Design review of an antibody Fv against NrdH-redoxin

A loop tyrosine, just ahead of the Cys-Gly-Trp-Cys motif, marked the site on this NrdH-redoxin from Verrucomicrobiota. Every structure and binding verdict here came from computation rather than experiment.

Target: MPDRTLKIRLFTKSYCGWCHEAIDWLESKGLTFDNLEVISDSSAMQELRDLTGRDMTPSIDVNGEILADFGVDELETWWKSKGFDKAI

Starting Fv: VH: QVQLVQSGAEVKKPGASVKVSCKGSGYTFTKGEIHWVRQAPGQRLEWIGEIYPKSGLTYYNQKFKGRVTLTVDISASTAYMELSSLRSEDTAVYYCARHEITKYDTLILDVWGQGTLVTVSS VL: DVVMTQSPLSLPVTPGEPASISCRSSQSLLLDDGNNYLNWYLQKPGQSPQLLIYGASNRFSGVPDRFSGSGSGTDFTLKISRVEAEDVGVYYCMQTLQFPATFGQGTKVEIK

Predicted structure:
């Protein structure tokens, strides 16, 4: 079986506009992801801090690669730089 | 003129349910979260939960676990709060309030409905 | 849940004099973005709450400049530099750091 499946975890705050833009972007690509909402889930907040050293959202983990505190333009550039646009 | 207009007062018996409506106008309904807050007589404001109309995503105060359901009808620009298994301590004014989605991480309830009195008595 | 504690709970004032309301949280409301997740609301008699201050110190649009907020972390203050008759009502602080969002007990400001 190919190992090209993306495992995507998005750290968000429910009222954050940039987080909703990131969600929209992922959905526009037909991607499945876990929404780890940190205002309602304190263990998600702790994991965000463990992974990034901060509490900034949105932050994303794709197959263990981390991008913290991003806008959609930065996400798209990073996505291509990691080759994720070539996954199925 | 951004407005939230709520349904009228309700009188209920213990064990019943109530469904309060909140109609938004003057803004794009899918660009604002709807939060629900109640105030029992002489008591502080108490947050019940919130719903994002675009996705239907909800977050609830665990105090109301299993008794509250938040929904939306996007075509009617209306949010609903249903509270079941009513008790006398649920007697309160129930408010809806809007958070306009922004790019910054701060929750602002800038527009509030007029409130809906729900009275629970035998 | 984050516990919010206001003092005083009742504040009779003479018009034209200042008023000061304290709010304390059971944990810091300051995140790494430099923001304090603390808002102030006024509920005038018979009305819905209205936003005065967000982010501890930012005056919401249309709020008179006699209202100011200050503080950081766990200790916050709302000040009214010269109280007017229209300022009567119950003032609430609200934390927005964690769900459930929580409010202080309220401070009733009234003219004596």
């Amino acid at each position: 079986m190919p190992d090209r499946t993306l495992k995507i975890r998005l750290f968000t705050k429910s009222y954050c506009g940039w987080c909703h833009e990131a969600i929209d972007w992922l959905e526009s690509k037909g991607l499945t992801f876990d929404n780890l909402e940190v205002i309602s889930d304190s263990s998600a907040m702790q994991e965000l801090r463990d992974l990034t050293g901060r509490d900034m959202t949105p932050s994303i983990d794709v197959n263990g690669e981390i991008l913290a505190d991003f806008g959609v333009d930065e996400l798209e550039t990073w996505w291509k730089s990691k080759g994720f646009d070539k996954a199925i | 003129q951004v407005q939230l207009v709520q349904s009228g007062a309700e009188v209920k018996k213990p064990g019943a349910s109530v469904k309060v409506s909140c109609k938004g106008s003057g803004y794009t309904f899918t660009k604002g979260e709807i939060h629900w807050v109640r105030q029992a007589p002489g008591q502080r404001l108490e947050w019940i939960g919130e719903i994002y109309p675009k996705s239907g995503l909800t977050y609830y105060n665990q105090k109301f676990k299993g008794r509250v359901t938040l929904t939306v009808d996007i075509s009617a620009s209306t949010a609903y709060m249903e509270l079941s298994s009513l008790r006398s301590e649920d007697t309160a004014v129930y408010y809806c309030a809007r958070h306009e989605i922004t790019k910054y991480d701060t929750l602002i309830l800038d527009v509030w409905g007029q409130g809906t009195l729900v009275t629970v008595s035998s | 849940d984050v516990v919010m504690t206001q003092s005083p709970l009742s504040l009779p004032v003479t018009p034209g004099e200042p008023a000061s309301i304290s709010c304390r949280s059971s944990q810091s409301l300051l995140l790494d973005d430099g923001n304090n997740y603390l808002n102030w609301y006024l509920q005038k008699p018979g009305q819905s709450p209205q936003l005065l201050i967000y982010g501890a110190s930012n005056r919401f649009s249309g709020v008179p400049d006699r209202f100011s907020g200050s503080g950081s972390g766990t200790d916050f203050t709302l000040k009214i530099s010269r109280v007017e008759a229209e300022d009567v009502g119950v003032y609430y602080c609200m934390q927005t750091l964690q769900f459930p969002a929580t409010f202080g007990q309220g401070t009733k400001v009234e003219i004596k």

Binder residues carry H: or L: for the heavy or light chain and are numbered sequentially along each; target residues have no prefix. Each round mutated the template, meaning the best design so far.

Round 1 combined H:Tyr52Gln in CDR-H2 with L:Leu31Asn and L:Asp32Asn in CDR-L1. The tyrosine had rested on His20, and both light-chain residues on Asp55. With these in place, the binder was predicted to underperform the template badly. No reliable pose emerged, perhaps because small amides replaced useful packing surfaces.

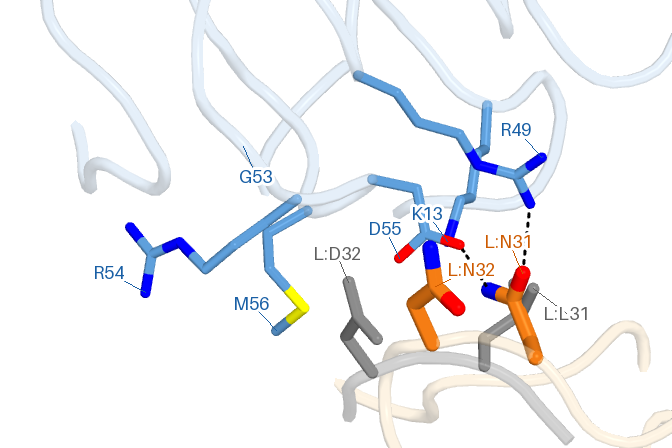
L:Asp32Asn and L:Leu31Asn near Arg49, Asp55 and Met56, with old side chains gray, new ones orange and target residues blue. Throughout, dashed lines are the polar contacts of just the one model drawn; the discussion ignores those that don't recur across predictions.

Round 2 tried H:Glu33Tyr in CDR-H1 with H:His99Ser and H:Thr106Ile in CDR-H3. The glutamate and histidine had hydrogen-bonded to the Tyr15 backbone, while the threonine grazed that residue. The variant's predicted affinity was far lower than the template's. Its placement was uncertain, plausibly for want of those bonds.

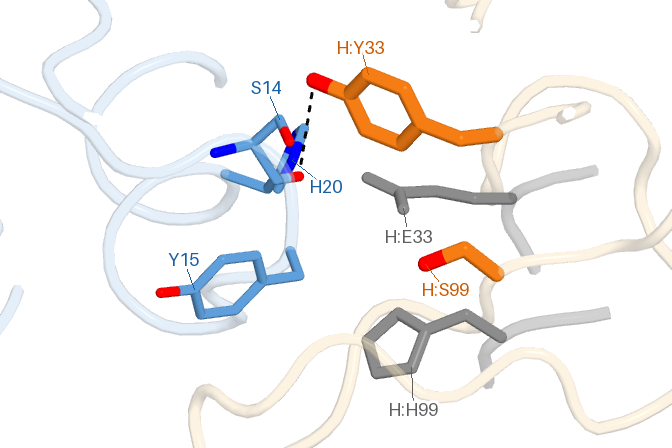
H:Glu33Tyr and H:His99Ser beside Ser14, Tyr15 and His20.

Round 3 made H:Leu107Trp, plus L:Leu97Trp and L:Phe99Leu in CDR-L3. The leucines had met Tyr15 and, faintly, Ile39, respectively; the phenylalanine covered Ser14, Ile39 and Ser40. Modelled binding afterwards was far weaker. There was no dependable pose, and two tryptophans may have overcrowded the interface.

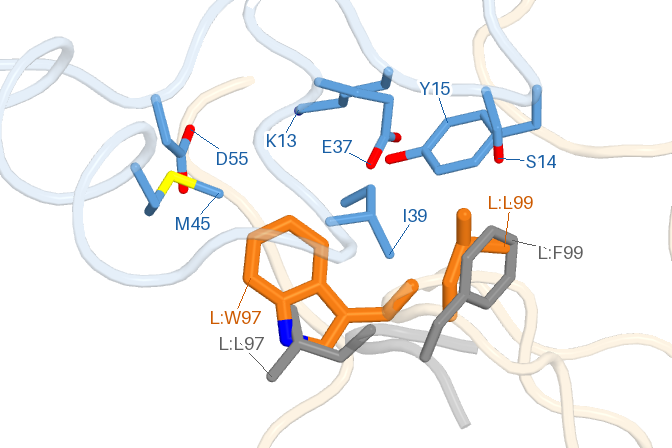
L:Phe99Leu and L:Leu97Trp near Ser14, Tyr15 and Ile39.

Round 4 tested L:Thr96Val in CDR-L3, where the threonine's backbone had hydrogen-bonded to Tyr15. With valine in place, the binder was expected to underperform the template. Valine only brushed Tyr15 and Ile39, and L:Asp32 lost a bond to the Asp55 backbone, suggesting that the loops had settled differently.

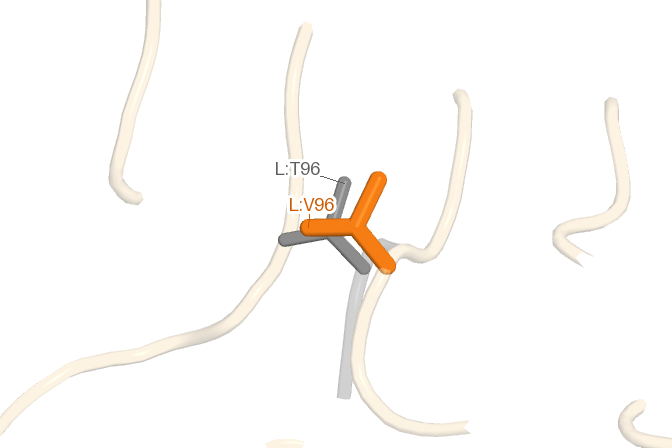
L:Thr96Val, with no target residue close enough to draw.

Round 5 brought H:Lys103Arg, L:Asp32Gly and L:Leu97Met. The lysine had lacked a steady partner, the aspartate bonded to Asp55, and the leucine skimmed Ile39. This variant's computed affinity was lower. In a shifted pose, arginine reached Trp18, glycine kept only a backbone bond to Asp55, and methionine still skimmed Ile39. Losses such as the bond from H:Glu50 to Ser14 may have outweighed the gains.

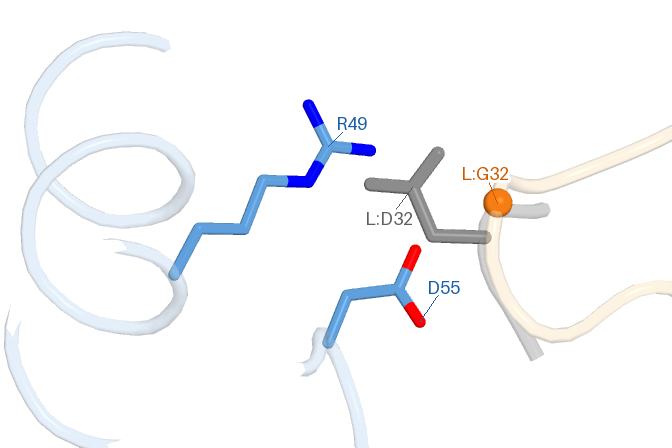
L:Asp32Gly near Arg49 and Asp55, with the old binder laid onto the new pose.

Round 6 combined H:Ser55Ala in CDR-H2 with L:Thr96Val and L:Phe99Pro. The serine had made no lasting contact, while the threonine and phenylalanine made backbone bonds to Tyr15 and Ile39, respectively. Binding after these mutations was predicted to be stronger, and this became the template.

Alanine now lay against Asp24 and proline against Ser14 and Tyr15, while valine hardly reached Tyr15. The pose moved, bringing H:His35 and H:Trp47 onto Tyr15 and H:Glu33 onto His20. Proline's compact ring suits an aromatic neighbour and may have favored this arrangement, though no mutation could be credited individually. Valine alone had been unfavorable.

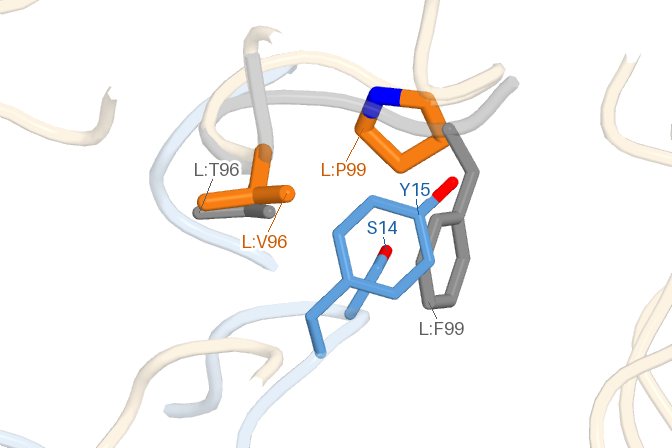
L:Phe99Pro and L:Thr96Val near Ser14 and Tyr15, with the old binder laid onto the new pose.

Round 7 introduced H:Ala55Thr, H:Thr102Asn and L:Pro99His. Alanine had touched Asp24, the threonine's backbone bonded to Trp18, and proline met Ser14 and Tyr15. With these changes, the binder was predicted to fall far short of the template. Asparagine bonded to Trp18 and Glu21, and histidine to Ser14, Ile39 and Ser40, but the new threonine scarcely met Asp24. The pose shifted, taking H:His35 and H:Trp47 off Tyr15. Extra hydrogen bonds apparently could not replace that packing.

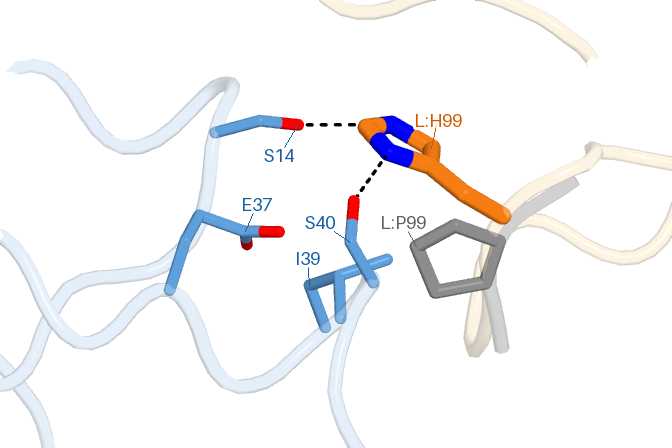
L:Pro99His near Ser14, Ile39 and Ser40, with the old binder laid onto the new pose.

Round 8 made H:Tyr52Arg, H:Lys103Glu and H:Leu107Tyr. The tyrosine had spanned His20, Glu21 and Asp24, the lysine lay on Trp18, and the leucine on Tyr15. Predicted affinity for this variant was far lower. No trustworthy pose resulted, possibly because three packing contacts were disturbed together.

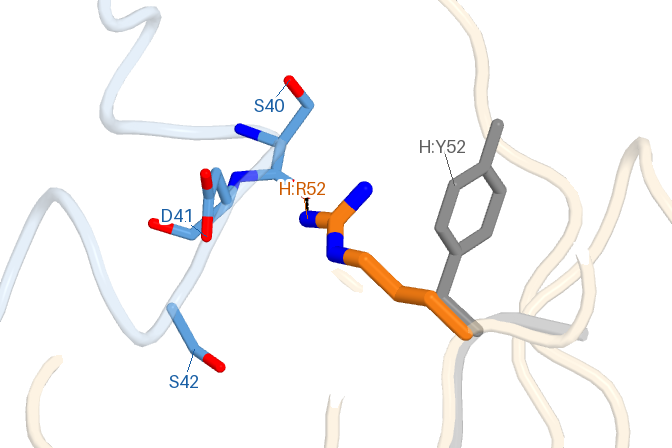
H:Tyr52Arg near Ser40, Asp41 and Ser42, with the old binder laid onto the new pose.

Round 9 tried H:Tyr52Phe, H:Asp105Ile and L:Leu31Ile. The tyrosine had lain along the His20 helix; the aspartate had engaged Lys13, Cys16 and Thr57, and the leucine Lys13, Ile39 and Asp55. Computed binding afterwards was far weaker. Phenylalanine lost Asp24, H:Ile105 held nothing steadily, and L:Ile31 kept only Ile39. Removing the aspartate's salt bridge to Lys13 probably contributed, even though L:Asp33 formed one instead.

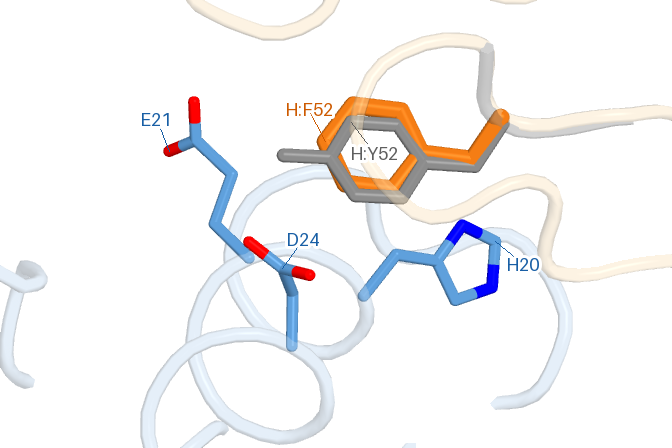
H:Tyr52Phe beside His20, Glu21 and Asp24.

Round 10 combined H:Glu50Asp, L:Val96Ser and L:Gln98His. The glutamate had pressed on Tyr15, the valine grazed it, and the glutamine met Ile39. With these in place, the binder was modelled to underperform the template. Serine and histidine kept similar contacts, but aspartate only brushed Tyr15 and His20, so its shorter reach may have been the cost.

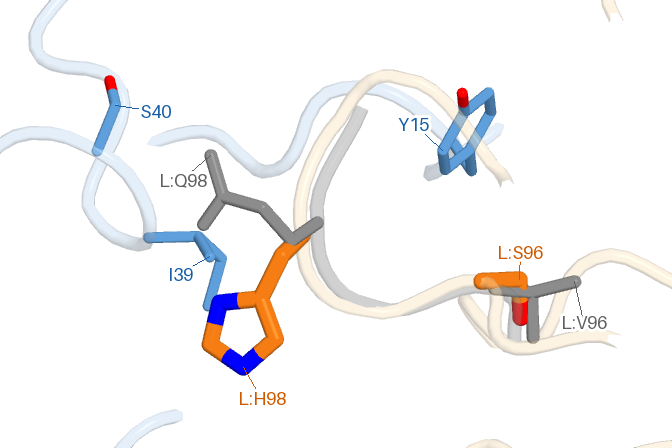
L:Gln98His and L:Val96Ser near Tyr15, Ile39 and Ser40.

Round 11 brought H:Leu57Ile, L:Val96Leu and L:Pro100Val. The leucine had sat against Ile23, and the other two at the fringe of Tyr15. The variant's expected affinity was far below the template's. It could not be placed confidently; reshaping CDR-L3 beside Tyr15 was one possible cause.

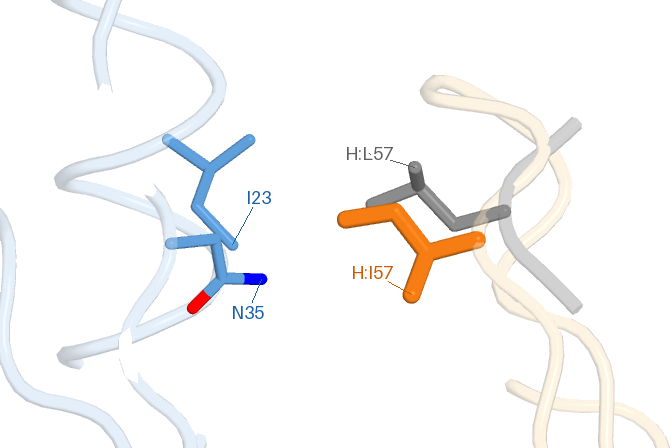
H:Leu57Ile near Ile23 and Asn35, with the old binder laid onto the new pose.

Round 12 tested H:Thr106Pro, at a CDR-H3 position that had only grazed Tyr15. Binding after this mutation was predicted to be stronger, and it joined the template. Proline made no steady contact, while L:Asp32 gained a backbone bond to Arg54 and L:Leu31 left Ile39. These contacts did not clearly explain the gain; proline may have stiffened the loop in a useful shape.

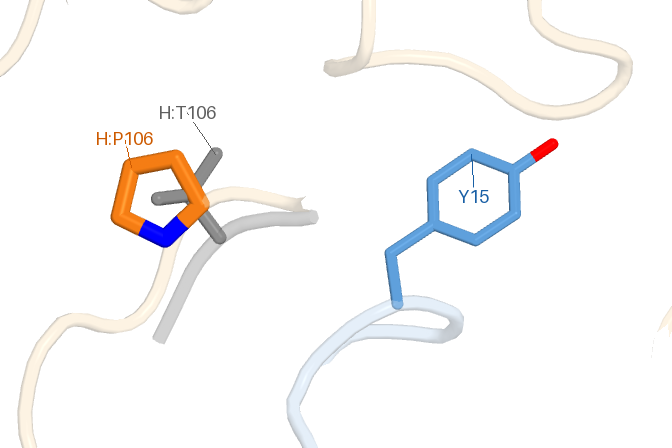
H:Thr106Pro near Tyr15.

Round 13 made L:Tyr37Leu, L:Pro99Ala and L:Ala101Ser. The tyrosine had skimmed Lys13, the proline met Ser14 and Tyr15, and the alanine held Tyr15 through packing and a backbone bond. So mutated, the binder was predicted to trail the template by a wide margin. No convincing pose was found, suggesting little tolerance for change around Tyr15.

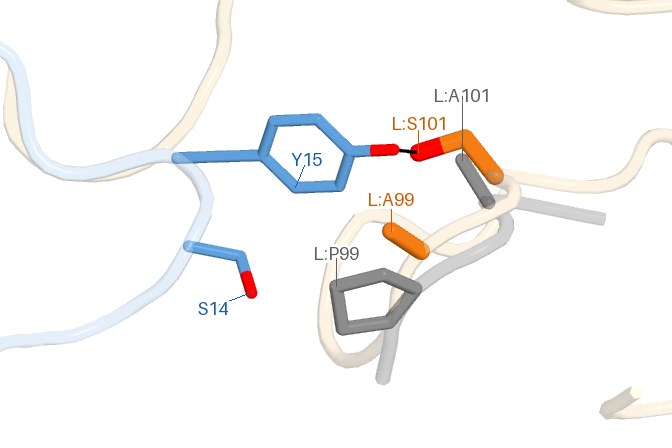
L:Pro99Ala and L:Ala101Ser beside Ser14 and Tyr15.

Round 14 introduced H:Glu33Asp, H:Lys103Arg and L:Asp32Ser. The glutamate had bonded to His20 and the lysine lay on Trp18; the aspartate paired with Arg49 but sat close to the like-charged Asp55. This variant's predicted affinity was higher, and it became the template.

H:Asp33 kept the His20 bond, arginine added a salt bridge to Asp69 while staying on Trp18, and serine hydrogen-bonded to Asp55. H:His99 also regained the Tyr15 backbone. The new charge pair and reduced repulsion were both plausible causes, but were not tested separately.

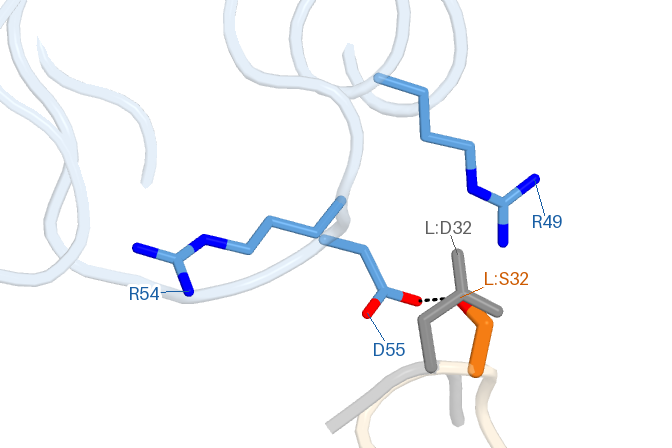
L:Asp32Ser near Arg49, Arg54 and Asp55.

Round 15 tested H:Tyr52Phe alone, where tyrosine had contacted His20, Glu21 and Asp24. Modelled binding after the mutation was weaker. Phenylalanine again lost Asp24, and L:Leu31 slipped off Lys13. The hydroxyl probably extended the ring's reach along this polar helix face.

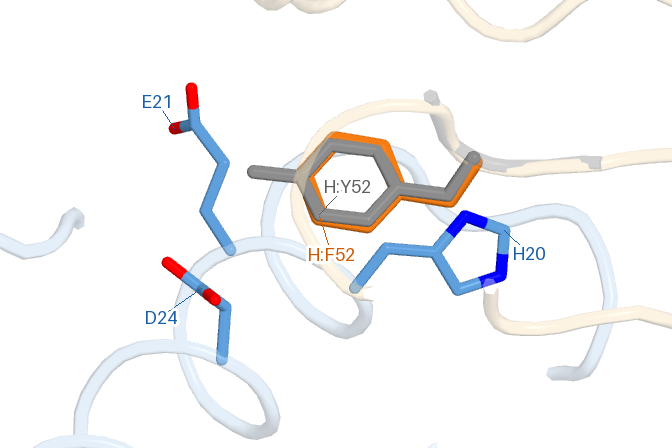
H:Tyr52Phe with His20, Glu21 and Asp24.

Round 16 tried L:Leu31Tyr, where leucine had rested on Lys13 and Ile39. With tyrosine in place, the binder was predicted to underperform the template. The ring kept both contacts and added Met45 and a bond to the Asp55 backbone. However, H:Lys31 and H:Ile101 lost Glu21, and H:His99 lost its Tyr15 bond, so the added bulk may have unsettled the heavy chain.

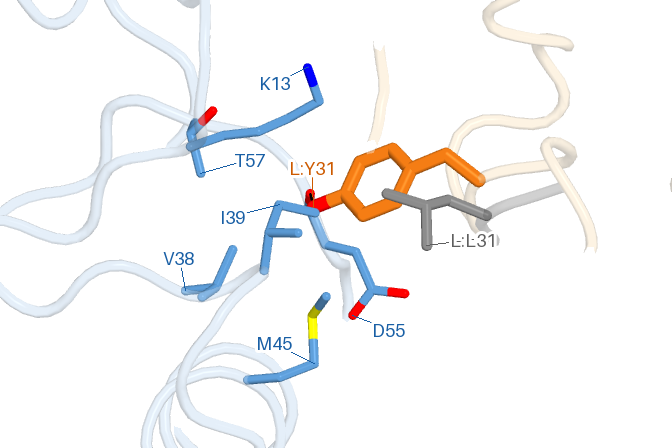
L:Leu31Tyr near Lys13, Ile39, Met45 and Asp55.

The best design came from round 14, with a confidently modelled interface and far better predicted binding than the start. It carried H:Glu33Asp, H:Ser55Ala, H:Lys103Arg, H:Thr106Pro, L:Asp32Ser, L:Thr96Val and L:Phe99Pro.

Final Fv: VH: QVQLVQSGAEVKKPGASVKVSCKGSGYTFTKGDIHWVRQAPGQRLEWIGEIYPKAGLTYYNQKFKGRVTLTVDISASTAYMELSSLRSEDTAVYYCARHEITRYDPLILDVWGQGTLVTVSS VL: DVVMTQSPLSLPVTPGEPASISCRSSQSLLLSDGNNYLNWYLQKPGQSPQLLIYGASNRFSGVPDRFSGSGSGTDFTLKISRVEAEDVGVYYCMQVLQPPATFGQGTKVEIK

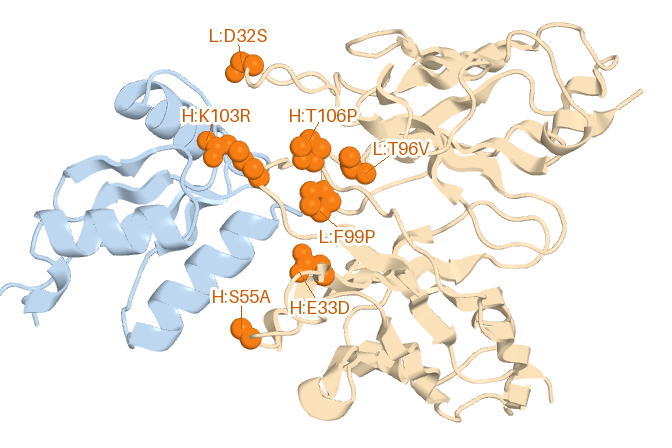
The final complex, with the target pale blue, the binder pale orange and side chains that differ from the start as orange spheres.

Overall, the predictions favored enclosing Tyr15 with H:His35, H:Trp47, H:Glu50 and H:Leu107, completed by compact L:Pro99 and L:Ala101 and a hydrogen bond from H:His99. Along the helix they favored tyrosine at H:52, a hydrogen-bonding acid at H:33 for His20, a small side chain at H:55, and lysines facing Glu21 and Asp24. In CDR-H3 they preferred arginine at H:103 for Trp18 and Asp69, aspartate at H:105 for Lys13, and proline at H:106. In CDR-L1 they preferred leucine at L:31 and a neutral serine at L:32 beside Asp55.

Many of these preferences rested on grouped mutations or modelled contacts alone. Within that limit, the predictions argued against adding bulk around Tyr15, removing the H:Tyr52 hydroxyl, or gaining peripheral hydrogen bonds at the expense of contacts with Tyr15 and the neighbouring helix.